Engineer: The target is a putative CheY response regulator from Deinococcus: MRPTLRILLLEPDPGDLLLVQEALSRHPAVAVTCCQCAADVLSALRDPDLTLPHLILMEPYLPKESGVDLIRTIKNDPRSGFIPLIALSSVDDMASVALAYSLGVSSYVLKPSTYKDFEARLDAMLNFWHFAGQHLPVAQ
The starting binder is a nanobody, numbered sequentially along its chain: QVQLVESGGALVQPGGSLRLSCAASGFTIDDYFMRWYRQAPGKEREWVAGMIGGTGATSYEDSVKGRFTISRDDARNTVYLQMNSLKPEDTAVYYCNVRLGRYYWGQGTQVTVSS

Here is the predicted structure of the unmutated complex.
């Protein structure tokens, strides 16, 4: 039995959150913690009673706060800095993509237009981390 | 060319009902994530409802849940928002939205709830 992959998801738009949750729901070996703001993410990563995620999947360009500052905070904290962070965004200009990589984002994934393509991209990402990725031991 | 045209906005009394339509052209809506947003005067645009193509899954902003229903007619390439039990705080310009590489918005339709 494959160990459960824990994903911390930051998506501030409830419509896009529905899309991502629906696509991830097809993967029974995935557990998702959903966040809508930076405070939720930091609370989850800093709570000593919560198990750290194997992956962070996040929108880096937040409507009312700095996702850039959030990424810096996550990556500079020894507790969370090793966790792979995958950007999932509709922002596609080269300067924004390059900035995210310079902050230590592991991959920048553009949000596809159709649900079928969204599902396919998330499936590819999950297969990589289940098959090829090294991640932390599952907590008991 | 991709176009979204909203219609059906009107002045209604509190407790009334309206159905908004979003006619799409330049693409077929059935595989796409179609959404409704609204913007009240002096406020930021906020998400109202969304419907995922393929699965038909829907979600709603908490303040409209149980009162608003998103639906679509693939044959007419049109998305609807049925709004029941309307309140003065539902007064806004309502926008239809889709992403096709970039976001496309309609011009909006005004809903006013006032006695």
């Amino acid at each position: 039995m494959r160990p459960t992959l824990r994903i911390l998801l930051l998506e501030p738009d409830p419509g896009d959150l529905l899309l991502v949750q629906e696509a991830l729901s097809r993967h029974p070996a995935v557990a998702v913690t959903c966040c809508q703001c930076a405070a939720d993410v930091l609370s989850a990563l800093r709570d000593p009673d919560l198990t750290l995620p194997h992956l962070i999947l996040m929108e880096p360009y937040l409507p009312k706060e700095s996702g850039v500052d959030l990424i810096r905070t996550i990556k500079n904290d020894p507790r969370s800095g090793f966790i792979p962070l995958i950007a999932l965004s509709s922002v596609d200009d080269m300067a924004s993509v390059a900035l995210a990589y310079s902050l230590g984002v592991s991959s920048y994934v553009l949000k596809p237009s159709t649900y079928k393509d969204f599902e396919a991209r998330l499936d590819a990402m999950l297969n990589f981390w289940h098959f090829a990725g090294q991640h932390l031991p599952v907590a008991q | 060319q991709v176009q979204l045209v909203e219609s059906g906005g009107a002045l209604v009394q509190p407790g009334g009902s309206l159905r908004l339509s979003c006619a799409a052209s330049g693409f077929t809506i059935d595989d796409y994530f179609m959404r409704w947003y609204r913007q009240a005067p002096g406020k930021e645009r906020e998400w109202v409802a969304g419907m995922i193509g393929g699965t038909g899954a829907t979600s709603y902003e908490d303040s409209v849940k149980g009162r608003f229903t998103i639906s679509r007619d693939d044959a007419r390439n049109t998305v609807y928002l049925q709004m029941n039990s309307l309140k003065p705080e539902d007064t806004a310009v309502y926008y239809c939205n889709v992403r096709l590489g970039r976001y496309y918005w309609g011009q909006g339709t005004q809903v006013t709830v006032s006695s």

Analyst: The target site includes helical residues P14, G15, D16, L18, L19, E22, Y115 and F118, and loop residues D13, K64, S90, D92 and K111 through T114. All structures and binding outcomes here are computed, and none is measured. The start, which the model cannot place reliably, serves as the current lead until a variant beats it.

Engineer: What does R35->D/G50->L do, in the binder's CDR1 and CDR2?

Analyst: It comes out behind in the prediction. It reverses a charge and adds bulk, but neither design has a dependable pose to explain the loss.

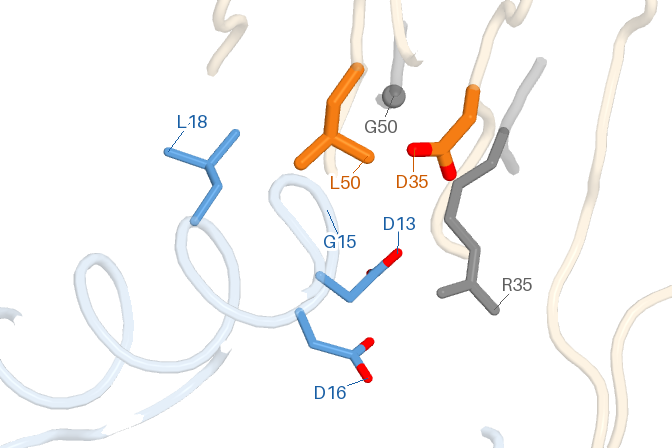
R35->D/G50->L with target D13, G15, D16 and L18; close-ups show old side chains gray, new ones orange and target residues blue. These views use one predicted model apiece and draw its polar contacts as dashes; only those that persist from model to model count as bonds in the text.

Engineer: And Y32->Q/R99->W, in CDR1 and CDR3?

Analyst: That is inferior by the score. One loop loses a ring and the other trades a positive charge for one, with the placement still uncertain.

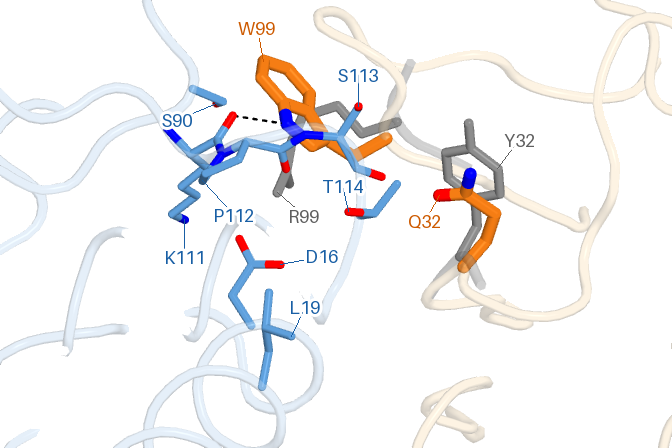
Y32->Q/R99->W with target D16, L19 and K111 through T114.

Engineer: How about I52->V/Y103->N, in CDR2 and CDR3?

Analyst: It falls behind the start in the prediction. Both side chains shrink, though no trustworthy contacts show whether that matters.

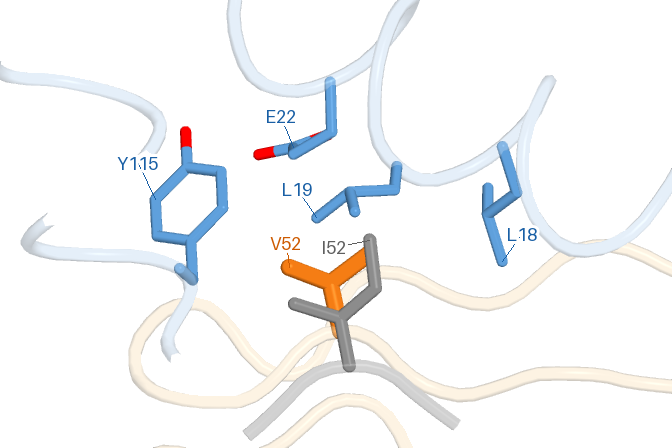
I52->V with target L18, L19, E22 and Y115.

Engineer: What about S59->Q/R99->T, in the same two loops?

Analyst: By the score, it is inferior. CDR2 gains a longer polar side chain and CDR3 loses an arginine, without the binder settling into position.

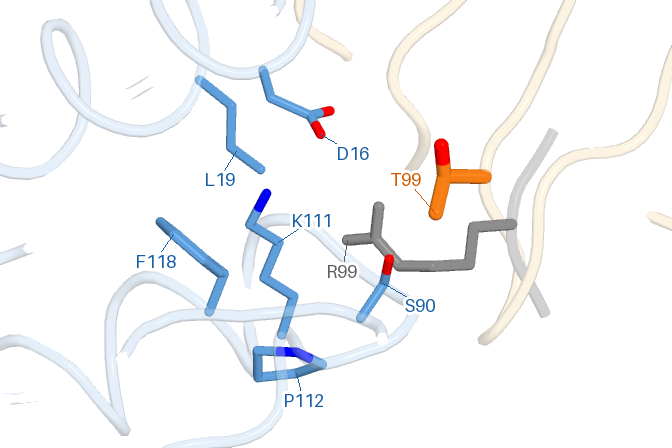
R99->T with target D16, L19, K111 and P112.

Engineer: And D31->N/Y32->E, both in CDR1?

Analyst: The prediction puts it behind. The negative charge moves along one position and replaces a ring, and the pose stays unresolved.

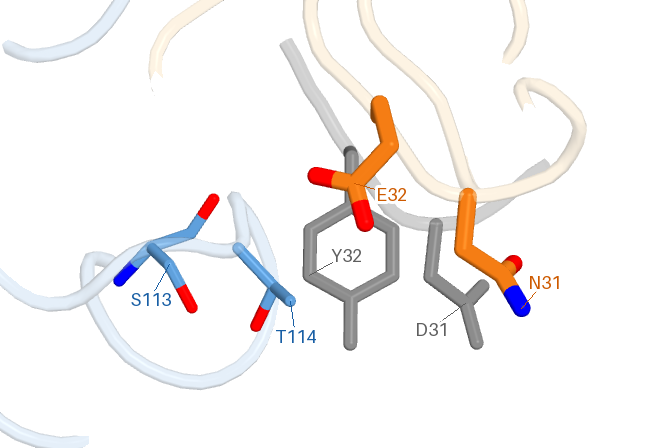
D31->N/Y32->E with target S113 and T114.

Engineer: How does T58->K/R99->E fare, in CDR2 and CDR3?

Analyst: It is inferior by the score, again without a reliable pose. Every variant replacing binder R99 has lost, which hints that the arginine is useful, although each carries a second edit.

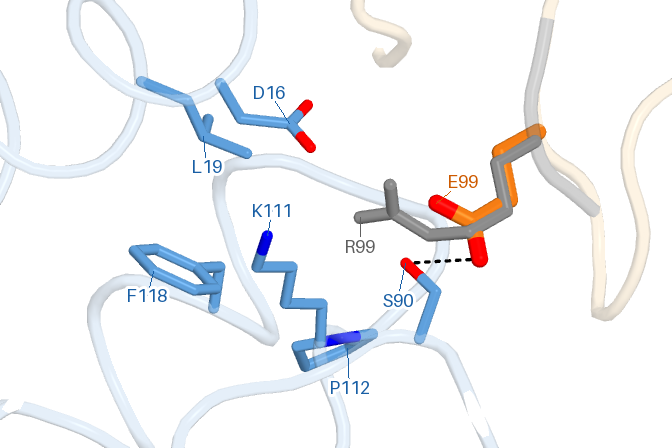
R99->E with target D16, L19, K111 and P112.

Engineer: What of D31->H/G101->Y, in CDR1 and CDR3?

Analyst: This comes out behind in the prediction. Rings replace an acid and a flexible glycine, but there is no firm interface to interpret.

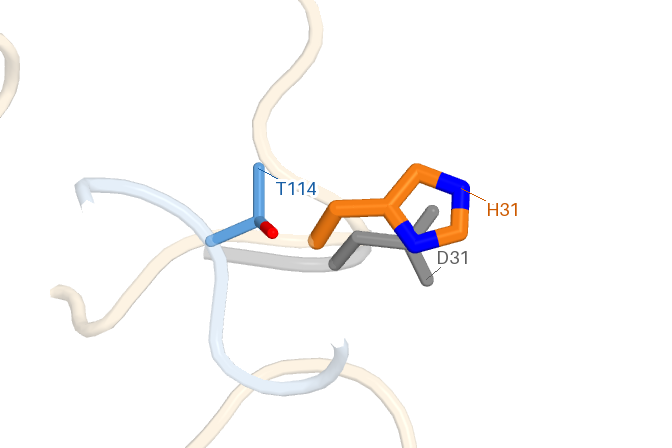
D31->H with target T114.

Engineer: And Y32->K/F33->W, in CDR1?

Analyst: The score is about level. An added charge and a larger ring leave the placement as doubtful as before, so the start stays.

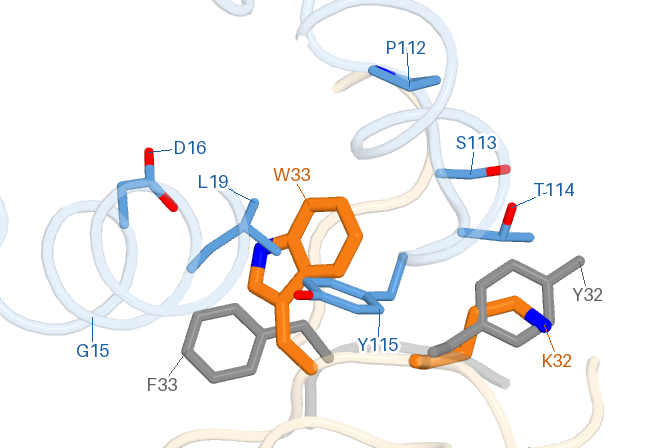
Y32->K/F33->W with target G15, L19, S113 and T114.

Engineer: What happens with T55->Q/L100->M, in CDR2 and CDR3?

Analyst: It roughly ties in the prediction and is not kept. The edits preserve polar and hydrophobic character respectively, and the pose remains undetermined.

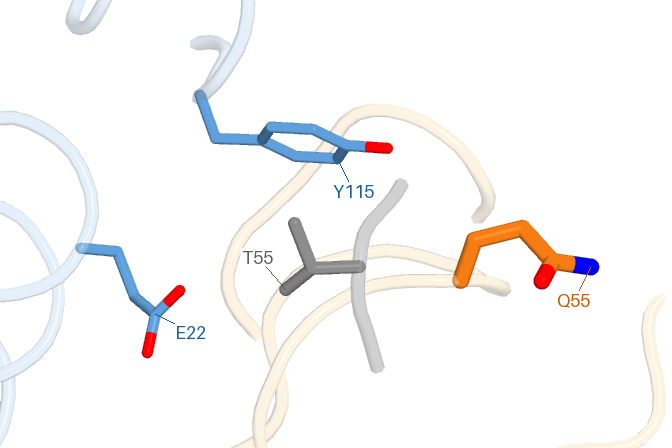
T55->Q with target E22 and Y115.

Engineer: And A57->V/G101->R, also in CDR2 and CDR3?

Analyst: It comes out ahead in the prediction and becomes the current lead. A credible pose now appears: binder V57 rests against target E22, and binder R101 forms a salt bridge with target D92. Arginine offers reach and charge that glycine lacks, and valine adds nonpolar surface. Either or both may drive the gain.

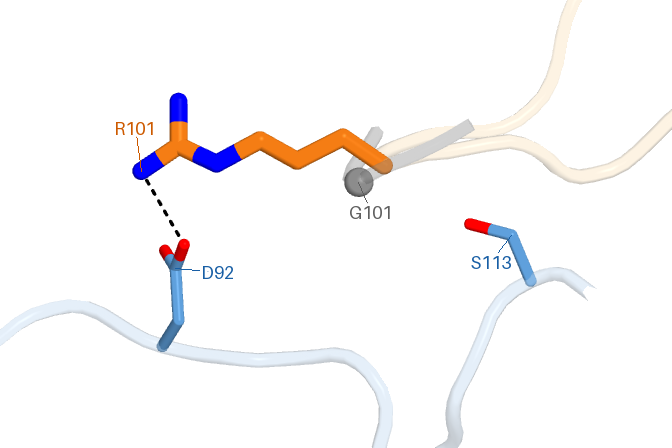
G101->R with target D92 and S113.

Engineer: From there, what does G53->L/S59->I do in CDR2?

Analyst: The score hardly moves, so the current lead stands. Binder G53 grazes target Y115, while leucine there finds no lasting contact. Position 59 meets target L18 as either serine or isoleucine. Binder D31 gains a hydrogen bond to the backbone of target K116, with no net benefit.

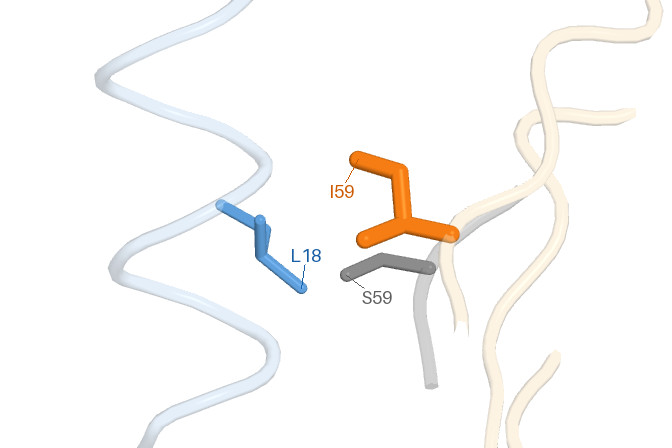
S59->I with target L18.

Engineer: What about Y32->G/R101->I, in CDR1 and CDR3?

Analyst: It is far inferior by the score, and the pose becomes unreliable. In the current lead, binder Y32 lies against target S113 and T114, and R101 pairs with target D92. Isoleucine cannot make that salt bridge, and glycine has no side chain and may loosen CDR1. Their shares of the loss cannot be separated.

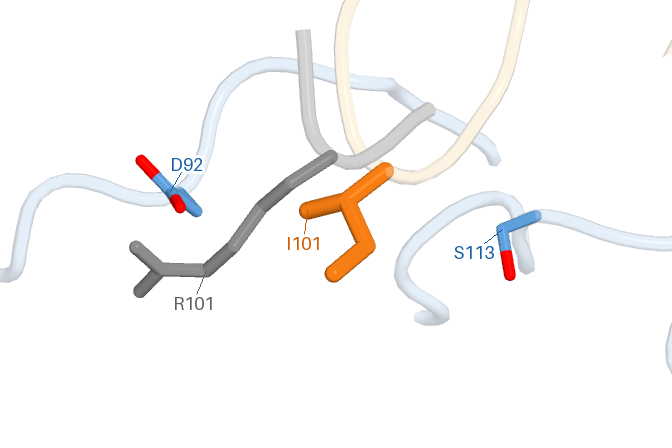
R101->I with target D92 and S113.

Engineer: And F33->W/I52->M, in CDR1 and CDR2?

Analyst: That lands behind in the prediction. Binder F33 contacts target G15, L18 and L19, and I52 contacts target L19, E22 and Y115, but the variant has no dependable placement. Tryptophan may crowd the helix, or flexible methionine may fit less well than branched isoleucine. The earlier tie with W33 says little, since neither design then had a firm pose.

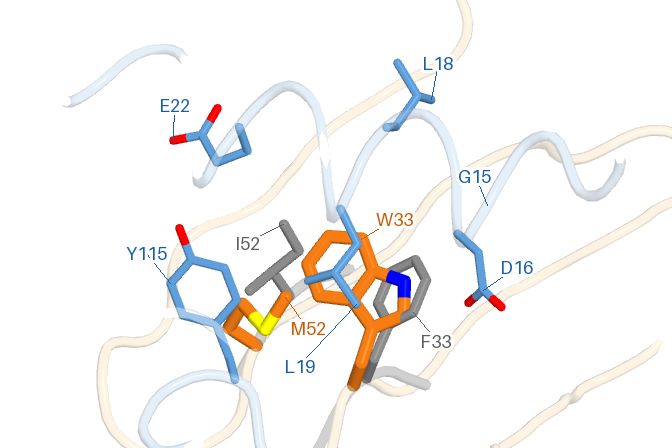
F33->W/I52->M with target G15, L18, L19, E22 and Y115.

Engineer: How does F33->V/L100->I do, in CDR1 and CDR3?

Analyst: It comes out far ahead in the prediction, and both edits enter the current lead. Binder V33 keeps only target L19 from phenylalanine's contacts, while position 100 retains its backbone hydrogen bond to target S113. The contacts alone don't explain so large a gain. A smaller residue at 33 may let the helix sit closer, or isoleucine may steady CDR3.

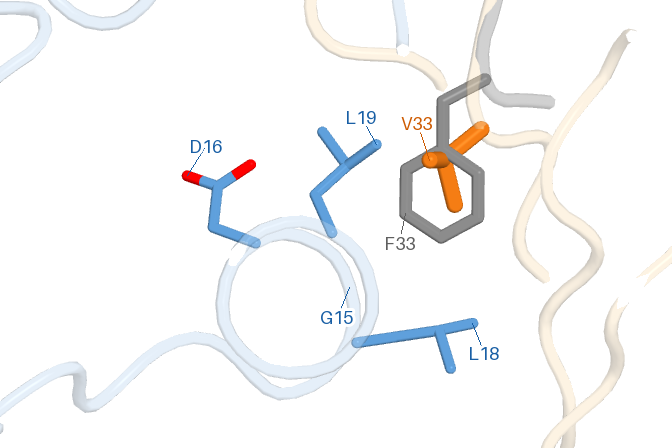
F33->V with target G15, D16, L18 and L19.

Engineer: And Y32->S/V33->T, in CDR1?

Analyst: It is about even by the score and is not adopted. Binder T33, shaped much like valine, still meets target L19. Serine at 32 loses the tyrosine's contacts with target S113 and T114, while binder Y103 gains one with target D16. The ring at 32 therefore seems dispensable here.

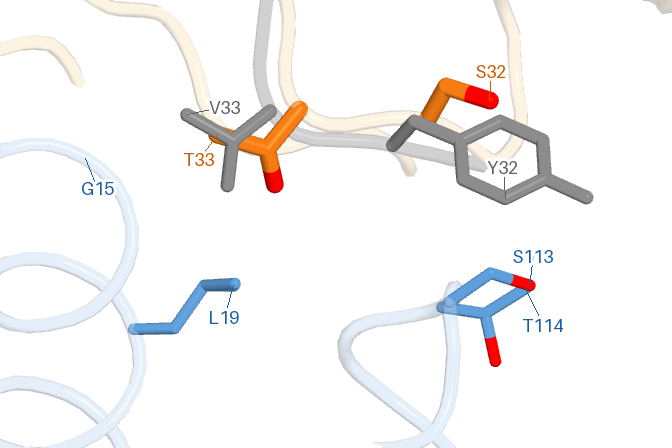
Y32->S/V33->T with target G15, L19, S113 and T114.

Engineer: What does D30->S/G50->I bring, in CDR1 and CDR2?

Analyst: It is superior by the score and takes over as the current lead. Binder G50 only brushes target L18, whereas I50 nestles against P14, G15 and L18, plausibly filling a nonpolar gap. Binder S30 skims target Y115, where aspartate has no stable contact. The earlier loss with leucine at 50 is no clean comparison, because that variant also reverses R35's charge.

Elsewhere, binder V57 gains target L18, and Y103 gains a hydrogen bond to target D13. Binder R35 loses its contact with target G15, while Y37 and R99 lose hydrogen bonds to target D13 and the P112 backbone respectively. With so much shifting, neither edit earns sole credit.

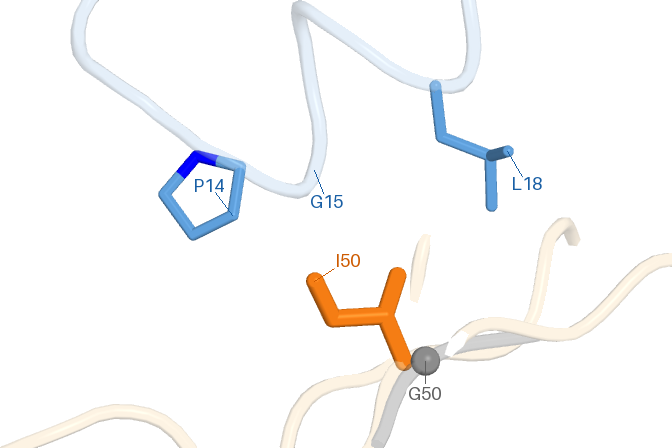
G50->I with target P14, G15 and L18.

Engineer: And I50->F/G53->L, in CDR2?

Analyst: The prediction puts it far behind. Binder I50's fit against target P14, G15 and L18 and G53's light touch on Y115 give way to an uncertain pose. Since L53 appears in an earlier tie, the likelier cause is a ring too bulky for position 50, though the background differs.

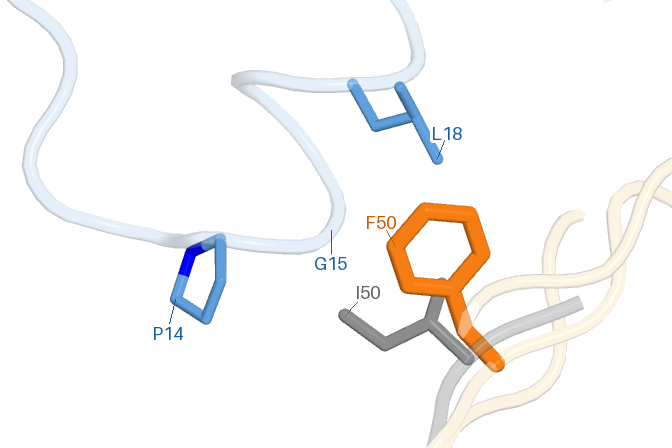
I50->F with target P14, G15 and L18.

Engineer: What about G53->R/Y103->F, in CDR2 and CDR3?

Analyst: It is inferior by the score. Binder R53 makes fuller contact with target Y115 than glycine does and forms a salt bridge with E119, but it also approaches the like-charged R26. Binder F103 still touches target D13, yet lacks the hydroxyl for tyrosine's hydrogen bond, and binder T55 loses target Y115. The repulsion and lost contacts may outweigh the new bridge.

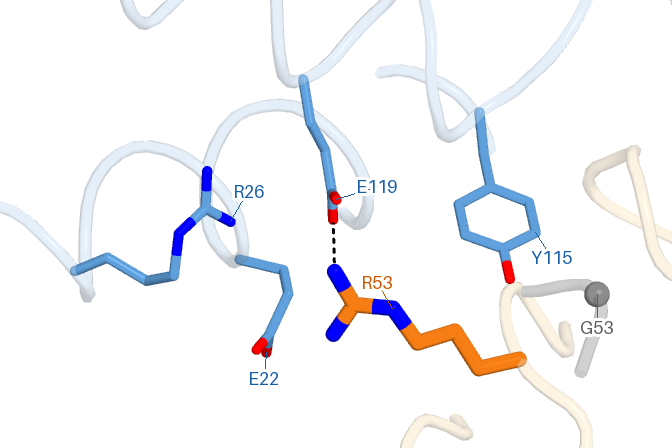
G53->R with target E22, R26, Y115 and E119.

Engineer: Which design is best overall?

Analyst: The one carrying D30->S/F33->V/G50->I/A57->V/L100->I/G101->R, which is far ahead of the start in the prediction and has a confidently modelled interface: QVQLVESGGALVQPGGSLRLSCAASGFTISDYVMRWYRQAPGKEREWVAIMIGGTGVTSYEDSVKGRFTISRDDARNTVYLQMNSLKPEDTAVYYCNVRIRRYYWGQGTQVTVSS

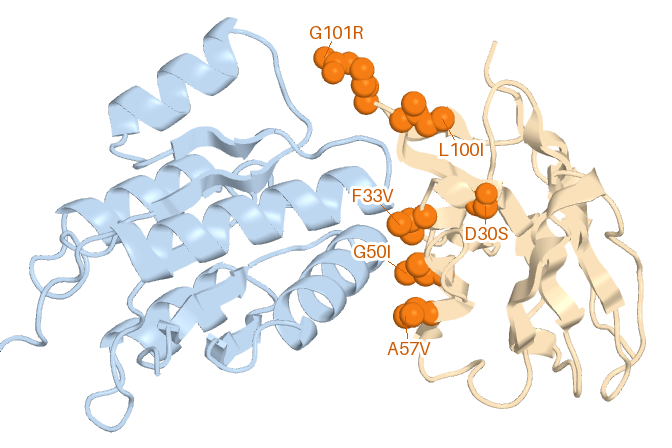
The final complex, with the target pale blue, the binder pale orange and side chains that differ from the start as orange spheres.

Engineer: So what does this target want from a binder?

Analyst: The predictions favor compact, branched side chains over the target's P14, G15, L18 and L19. Binder V33, I50, I52 and V57 cover that patch, helped by S59 and framework W47, and threonine appears acceptable at 33.

Around it, they favor complementary charges: binder R35 with target D13 and D16, R99 with D16, R101 with D92, and framework E44 with K64. Binder Y103 adds a hydrogen bond to target D13. Target Y115 is met by binder I52 and T55, and by a backbone-to-backbone hydrogen bond from D31.

They disfavor large rings at binder 33 and 50, removing those arginines or the Y103 hydroxyl, and placing a positive charge near target R26. Because every variant pairs two edits, each of these preferences remains an inference.